# Mutating a minibinder against RNA polymerase subunit sigma-70

The target was RNA polymerase subunit sigma-70 from Sphingobacterium.

Target sequence: METKEMECYLQLDETEAIIQLNHGSESSFTSIYHRHHQKIYGNILKVVHSPEHAQEILQDVFLSLWQNRYKIDKNRPLENWLFVVSFNKSMDFLKRKLREHIDFVEDYDKLYVNIEDVQEQDDIITEQLRILEEAIGQLSPRKKEVFRLCRYEGYSKERVAEMLDLSVNSVSEYLKQANKSIKQYVAGSNPYAYENGVLLLLSACIYM

Starting binder: MIESLRRLADVDENNGESGVSPQGERELSRAIREFRAALEAARPMGELERWRTLLAALERFIRAVQPVFERALYGDQ

Folding the sequences together gives this model.
């Protein structure tokens, strides 16, 4: 069976499940849950770095699916809808955590001037950024140059290709190789790097 | 998170089936670069100012990215 035919079959099956979901079918909802929940949970967990909170957010995502079941577009991939809802809920969680942390630090400043907690937070962020800079430093000269121009200087791939007399495809390939090397270095140096929500956010923003 | 979207959700390498248009991908890339710039600018700040800057940057990032996702879900408008 060719991959294209398998994809067609799978899409038709899910289209029918969405139609039944639109009509309130609990069995279709359950089928959709089993089909998608592991990938959605994994995406959430990589952002919030807490299995308990990730499970709660996953439940909220599928509750939203049920609540909006009448509006789900059968002609669009359901995975995209689930991804966007999970993104929004994960972002709400991060904003709430950041706001709670800000409130805690503000109360601390009002009642006690204690530098130790502030310095501990700085050390964690500084150490993660240091590890990232080391990973970038391990790149070969061409990969490092392309990476810094795209990610630190903010040039487009097209502009970097022009600047370095490369094709856009070559720039993209250098970036792909650089990202892979950085990921491997960071994972080897700090096994918690991709599972810490703060570190993942920093890596995502600096790395990209 | 949005870097995770591009790395772990395959936006950068094979996200052609996501429904995000070429214009949407440029908007996403710009939002990611602006968020990264805010994080870099915040590194030397004191802890409270840094966390406030991060929250504001996250809110701006979300505001920039949400329309891209809405267009991908409901069609390019």
């Amino acid at each position: 069976m060719e991959t294209k035919e398998m994809e067609c079959y799978l899409q038709l099956d899910e289209t029918e499940a969405i139609i039944q979901l639109n009509h309130g079918s609990e069995s279709s909802f359950t089928s959709i849950y089993h089909r998608h929940h592991q990938k959605i949970y994994g995406n959430i967990l990589k952002v919030v770095h807490s299995p308990e909170h990730a499970q709660e957010i996953l439940q909220d995502v599928f509750l939203s699916l049920w609540q909006n079941r009448y509006k789900i577009d059968k002609n669009r991939p359901l995975e995209n809808w689930l991804f966007v809802v999970s993104f929004n809920k994960s972002m709400d969680f991060l904003k709430r955590k950041l706001r709670e942390h800000i409130d805690f630090v503000e109360d601390y400043d009002k009642l006690y001037v204690n530098i130790e907690d502030v310095q501990e937070q700085d050390d964690i962020i500084t150490e993660q950024l240091r590890i990232l800079e080391e990973a970038i430093g391990q790149l070969s000269p061409r990969k490092k140059e392309v990476f810094r121009l795209c990610r630190y200087e903010g040039y487009s791939k097209e502009r970097v290709a022009e600047m370095l007399d490369l094709s856009v495809n070559s720039v993209s390939e250098y970036l792909k190789q650089a990202n892979k090397s950085i990921k491997q270095y960071v994972a080897g140096s700090n096994p918690y790097a991709y599972e810490n929500g703060v570190l993942l956010l920093l890596s995502a923003c600096i790395y990209m | 998170m949005i870097e995770s979207l591009r790395r772990l959700a395959d936006v950068d390498e094979n996200n052609g089936e996501s429904g995000v248009s070429p214009q949407g991908e440029r908007e996403l890339s710009r939002a990611i670069r602006e968020f990264r710039a805010a994080l870099e600018a915040a590194r030397p700040m004191g802890e409270l100012e840094r966390w406030r800057t991060l929250l504001a940057a996250l809110e701006r990032f979300i505001r920039a990215v949400q329309p891209v996702f809405e267009r991908a879900l409901y069609g390019d408008q």

All structures and binding outcomes here were computed by a model, and none was measured.

## Round 1: R7A/F69M

The binder's R7, in helix 1, had no lasting target contact, while F69, in helix 3, lay against the target's F83, V84 and F87. R7A/F69M was predicted to weaken binding, so the starting design remained the template, the best design so far. The binder shifted, and M69 reached only target F83. Losing the ring may explain this, although neither mutation was isolated.

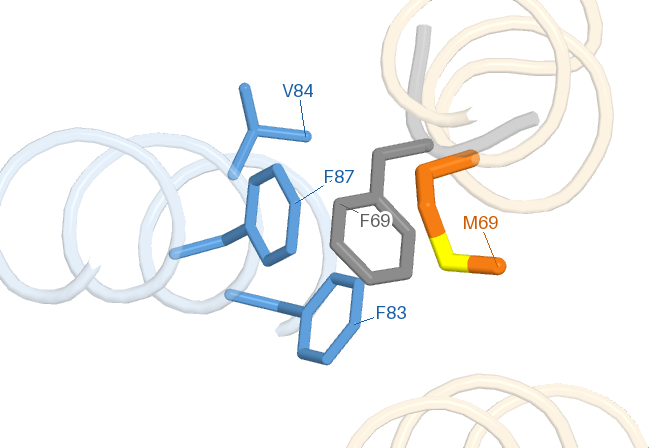
F69M beside target F83, V84 and F87, with the old side chain gray, the new one orange and target residues blue. Throughout, dashed lines are the polar contacts of just the one model drawn; only those that persist from model to model count as bonds in the text.

## Round 2: I62E

In helix 3, I62 touched the target's M91 and K95. Glutamate here was predicted to strengthen binding, and I62E entered the template. In a shifted pose, E62 formed a salt bridge with target K95, which apparently outweighed the nearby negative charge of target D92.

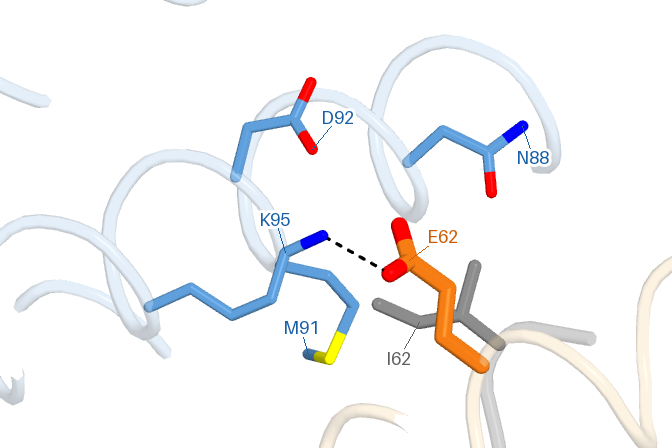
I62E with target M91, D92 and K95.

## Round 3: E47M/L58I

Both sites lay in helix 3: E47 near the like-charged target D123, and L58 against target M91, L94 and K95. The pair was predicted to destabilize the complex and was dropped. M47 found no steady partner, and I58 kept only K95. Isoleucine branches closer to the backbone than leucine and may have fitted less well.

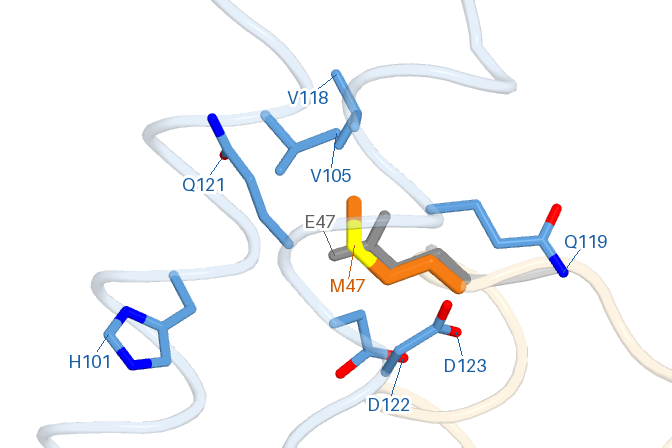
E47M with target H101, V105, D122 and D123.

## Round 4: E17P/D76P

Prolines replaced two loop residues: E17, which grazed target P77 and N80, and D76, which had no regular partner. Binding was predicted to strengthen, and both mutations were carried forward. The binder adopted a different pose, with P17 against target N80 and F83 and P76 just reaching target R76. Stiffer loops or less negative charge could have helped, but neither proline can be credited alone.

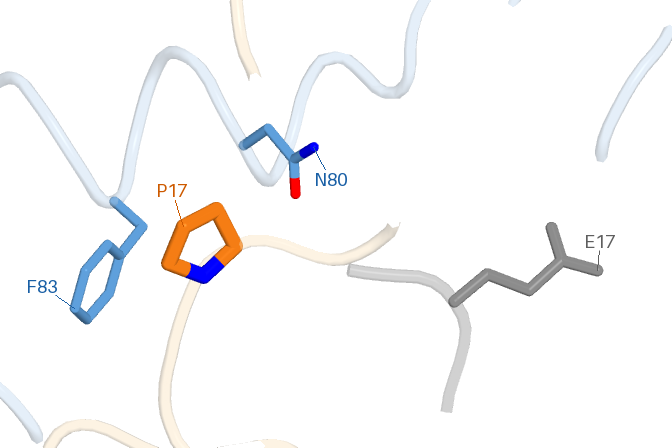
E17P near target N80 and F83, with the old binder overlaid on the new pose.

## Round 5: M1Y

The binder's first residue, M1, rested on target L94 and L98. Tyrosine was predicted to weaken binding and was not kept. The pose moved, and Y1 only brushed target L201, suggesting that flexible methionine suited the leucine patch better than a rigid ring.

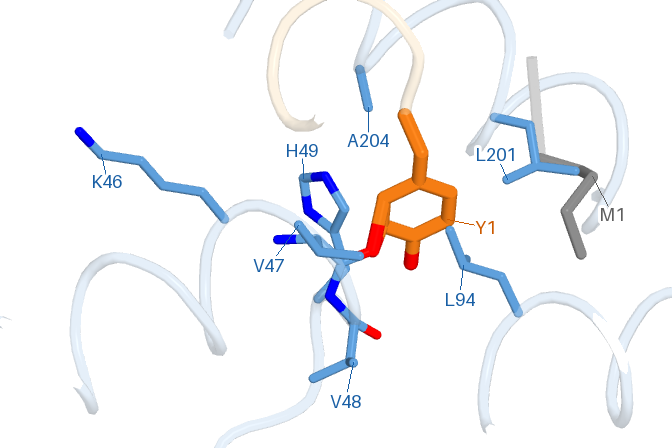
M1Y with target V47, L94 and L201.

## Round 6: F69M

This time F69, still against target F83, V84 and F87, changed alone. The mutation was predicted to destabilize the complex, leaving the template unchanged. M69 retained these partners, but the binder shifted and lost contacts elsewhere, including its L8 with target F87. The ring probably seated the helix more firmly among the target's aromatic residues.

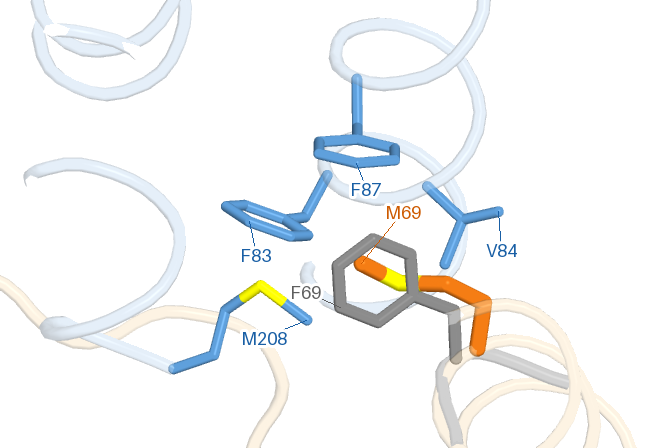
F69M with target F83, V84 and F87.

## Round 7: G75L

In the binder's terminal loop, the backbone of G75 hydrogen-bonded to target R76. Leucine was predicted to weaken binding, so glycine stayed. Backbone bonds to R76 disappeared from both binder positions 73 and 75. Glycine may have allowed a local shape that leucine could not easily adopt.

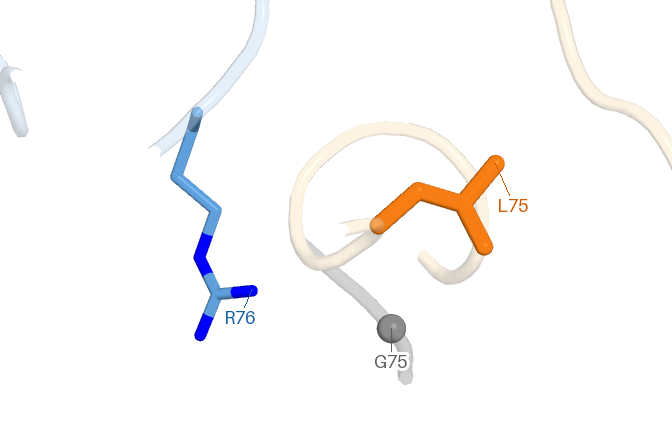
G75L beside target R76.

## Round 8: R52A/L55M

In helix 3, R52 touched target I102 and formed a salt bridge with target E106, while L55 nestled among target K95, L98, R99 and I102. Together the mutations were predicted to destabilize the complex and were set aside. M55 kept its neighbors, but A52 hardly reached I102. The E106 bridge vanished, as did one between binder E59 and target R99, so lost charge pairing was a plausible cause.

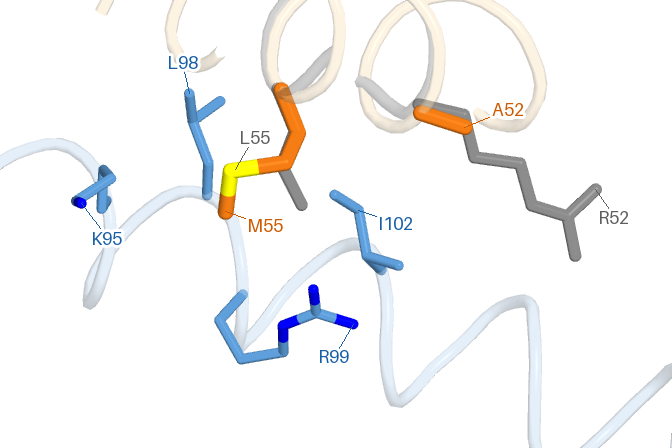
R52A/L55M with target K95, L98, R99 and I102.

## Round 9: G16K/F69L

Loop residue G16 skimmed target F83, and F69 covered target F83, V84 and F87. This variant was predicted to weaken binding greatly and was discarded. K16 remained marginal, L69 lost F83, and binder L8 lost F87. Poorer coverage of the aromatic patch would agree with round 6, though the lysine may have contributed.

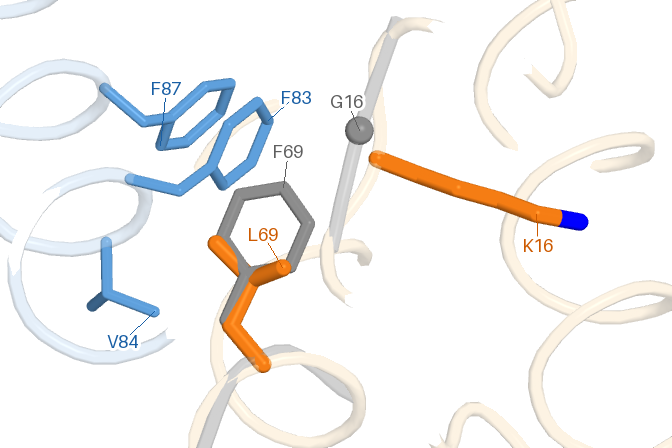
G16K/F69L with target F83, V84 and F87.

## Round 10: E3L/L58F

E3, in helix 1, made glancing contact with target H49, and L58 sat against target M91, L94 and K95. The complex was predicted to be destabilized, and the template stood. L3 had no steady partner, while F58 exchanged K95 for target L98. The larger ring may have driven the accompanying shift, which separated binder F69 from target F83.

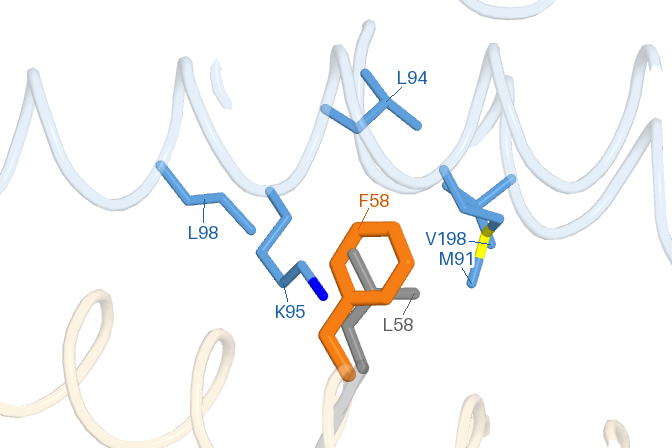
L58F with target M91, L94, K95 and L98.

## Round 11: P17Q

Loop residue P17 leaned on target N80 and F83. Glutamine was predicted to leave binding about the same, and the template kept proline. Q17 made no lasting contact, but the binder shifted so that its S4 and L5 met F83, perhaps compensating.

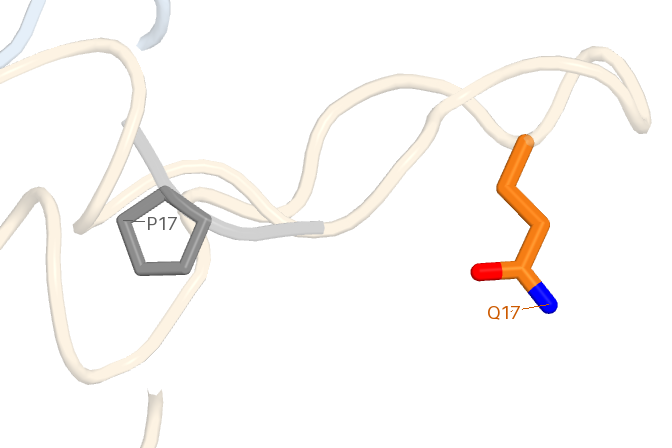
P17Q, with no target residue near enough to draw.

## Round 12: R7A/W51L

R7 now touched target K46 and V47, while W51, in helix 3, lay on target L98, H101 and I102. The pair was predicted to stabilize the complex and joined the template. A7 kept V47, L51 kept H101 and I102, and binder E47 gained a hydrogen bond to H101. Removing positive charge near K46 or bulk near H101 might have helped; the two effects were not separated.

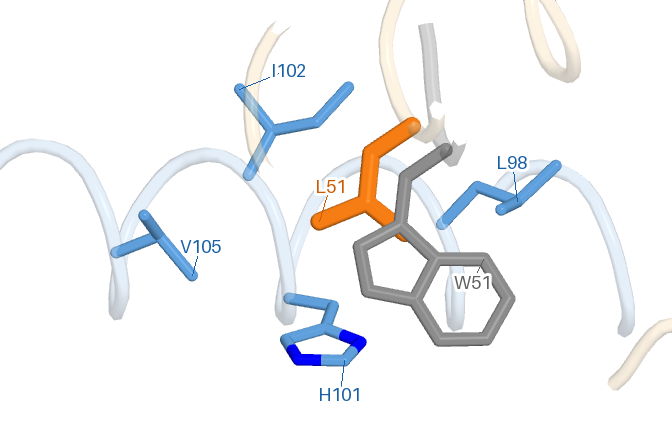
W51L with target L98, H101, I102 and V105.

## Round 13: L73V

Near the end of helix 3, L73 contacted target N80, W81 and V84, and its backbone bonded to target R76. Predicted binding was essentially unchanged with valine, and leucine was retained. V73 preserved the packing but lost the bond, a loss possibly offset by a new backbone bond from binder A72 to target N80.

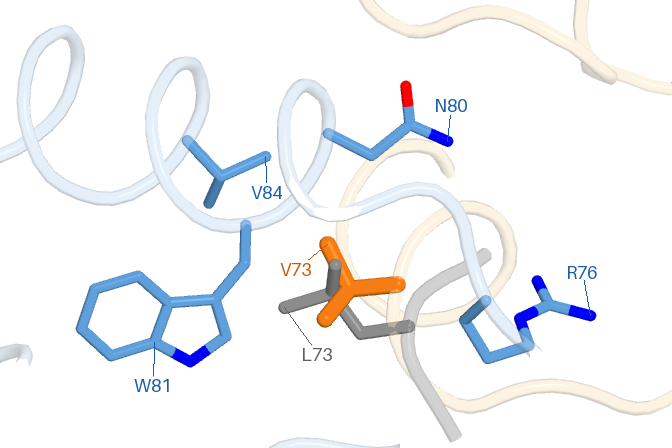
L73V with target R76, N80, W81 and V84.

## Round 14: R52A/E62Q

R52 and E62 formed salt bridges with target E106 and K95, respectively, and E62 also touched target M91. Neutralizing both was predicted to weaken binding, so the charges stayed. Q62 still touched M91 and hydrogen-bonded to K95, but both bridges were gone. That probably cost more than was gained by easing repulsion from target D92.

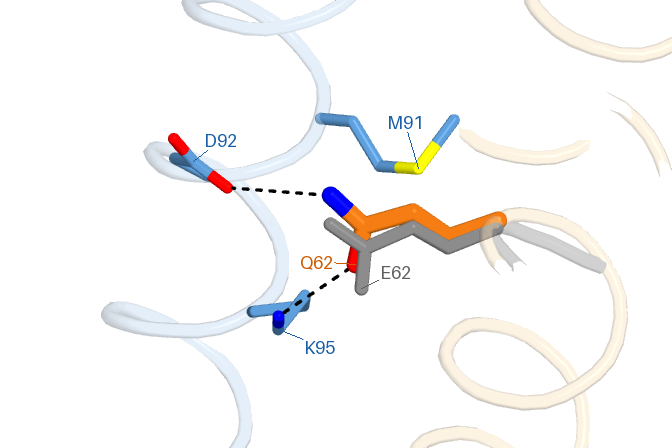
E62Q with target M91, D92 and K95.

## Round 15: E47M/L73E

E47 hydrogen-bonded to target H101 and touched target V105, while L73 rested on target N80, W81 and V84. These mutations were predicted to destabilize the complex severely and were dropped. M47 met target V105 and E116 without the hydrogen bond, E73 kept only W81, and binder positions 73 and 75 lost their bonds to target R76. A charge on a largely nonpolar patch was a likely liability, though E47M may have shared the blame.

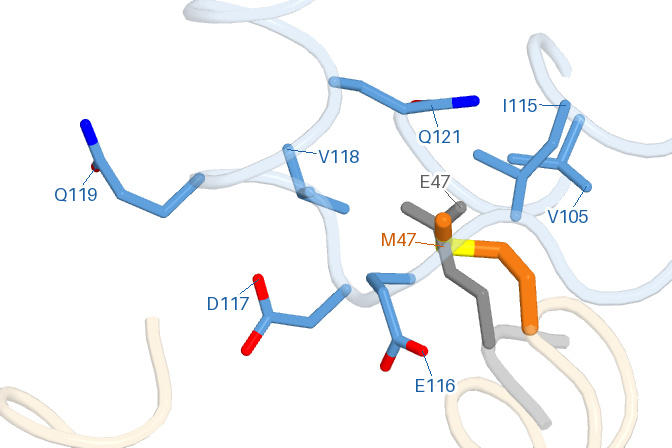
E47M with target V105 and E116.

## Round 16: N15L/L73M

Loop residue N15 lightly touched target N43, K46 and F83, and L73 occupied its patch on target N80, W81 and V84. The variant was predicted to weaken binding and was not adopted. L15 only grazed F83, M73 kept all of leucine's contacts, and helix 1 traded some partners. These contacts did not clearly explain the result.

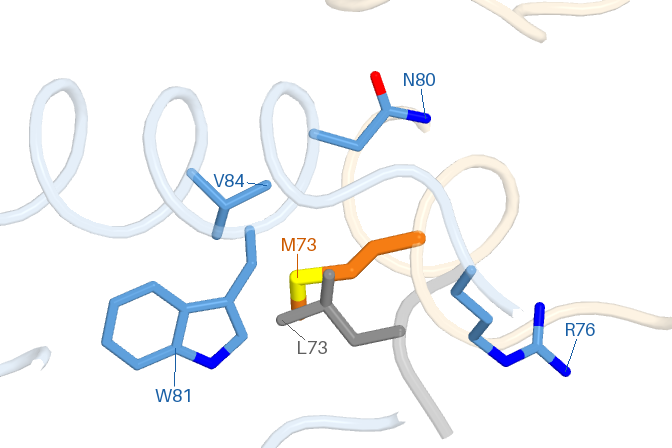
L73M with target R76, N80, W81 and V84.

## Round 17: F69D

Aspartate replaced the F69 ring that lay on target F83, V84 and F87. Binding was predicted to weaken sharply, and phenylalanine stayed. D69 had no steady contact, and binder L8 and V11 both left target F87. A short, charged side chain presumably could neither cover this hydrophobic surface nor shed its water there cheaply.

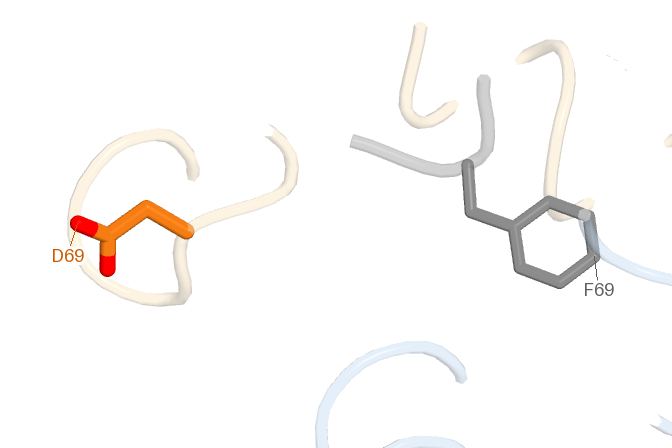
F69D, with no target residue near enough to draw.

## The final design

The best design came from round 12 and carried R7A/E17P/W51L/I62E/D76P. Together these mutations were predicted to strengthen binding greatly over the start, with a confidently modelled interface.

Final binder: MIESLRALADVDENNGPSGVSPQGERELSRAIREFRAALEAARPMGELERLRTLLAALERFERAVQPVFERALYGPQ

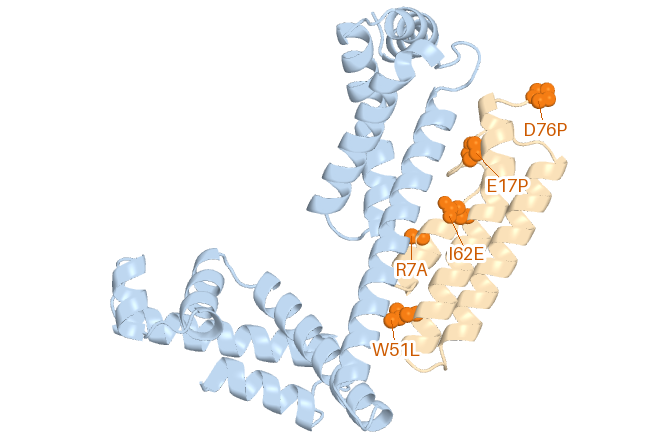
The final complex, with the target pale blue, the binder pale orange and side chains that differ from the start as orange spheres.

## What this target wanted from a binder

The predictions favored a hydrophobic face along binder helix 3, supported by M1, L8 and V11. The clearest preference was for phenylalanine at binder position 69, against target F83, V84 and F87. Position 73 accepted leucine or valine. Binder leucines 48, 51, 54, 55 and 58 lined the target helix from M91 to E106, although any mutations at these sites came paired with others.

Beside that face, the predictions favored complementary charges: binder E62 with target K95 and, on less direct evidence, binder R52 with target E106 and binder E59 with target R99. They also favored methionine at position 1 and glycine at 75, whose backbone bonded to target R76. The loop prolines helped as a pair, but P17 was replaceable by glutamine.

The predictions disfavored removing the ring at 69, placing tyrosine at 1 or leucine at 75, and variants that broke salt bridges or reshaped L58. Variants with an acidic side chain at 69 or 73 showed some of the largest predicted losses.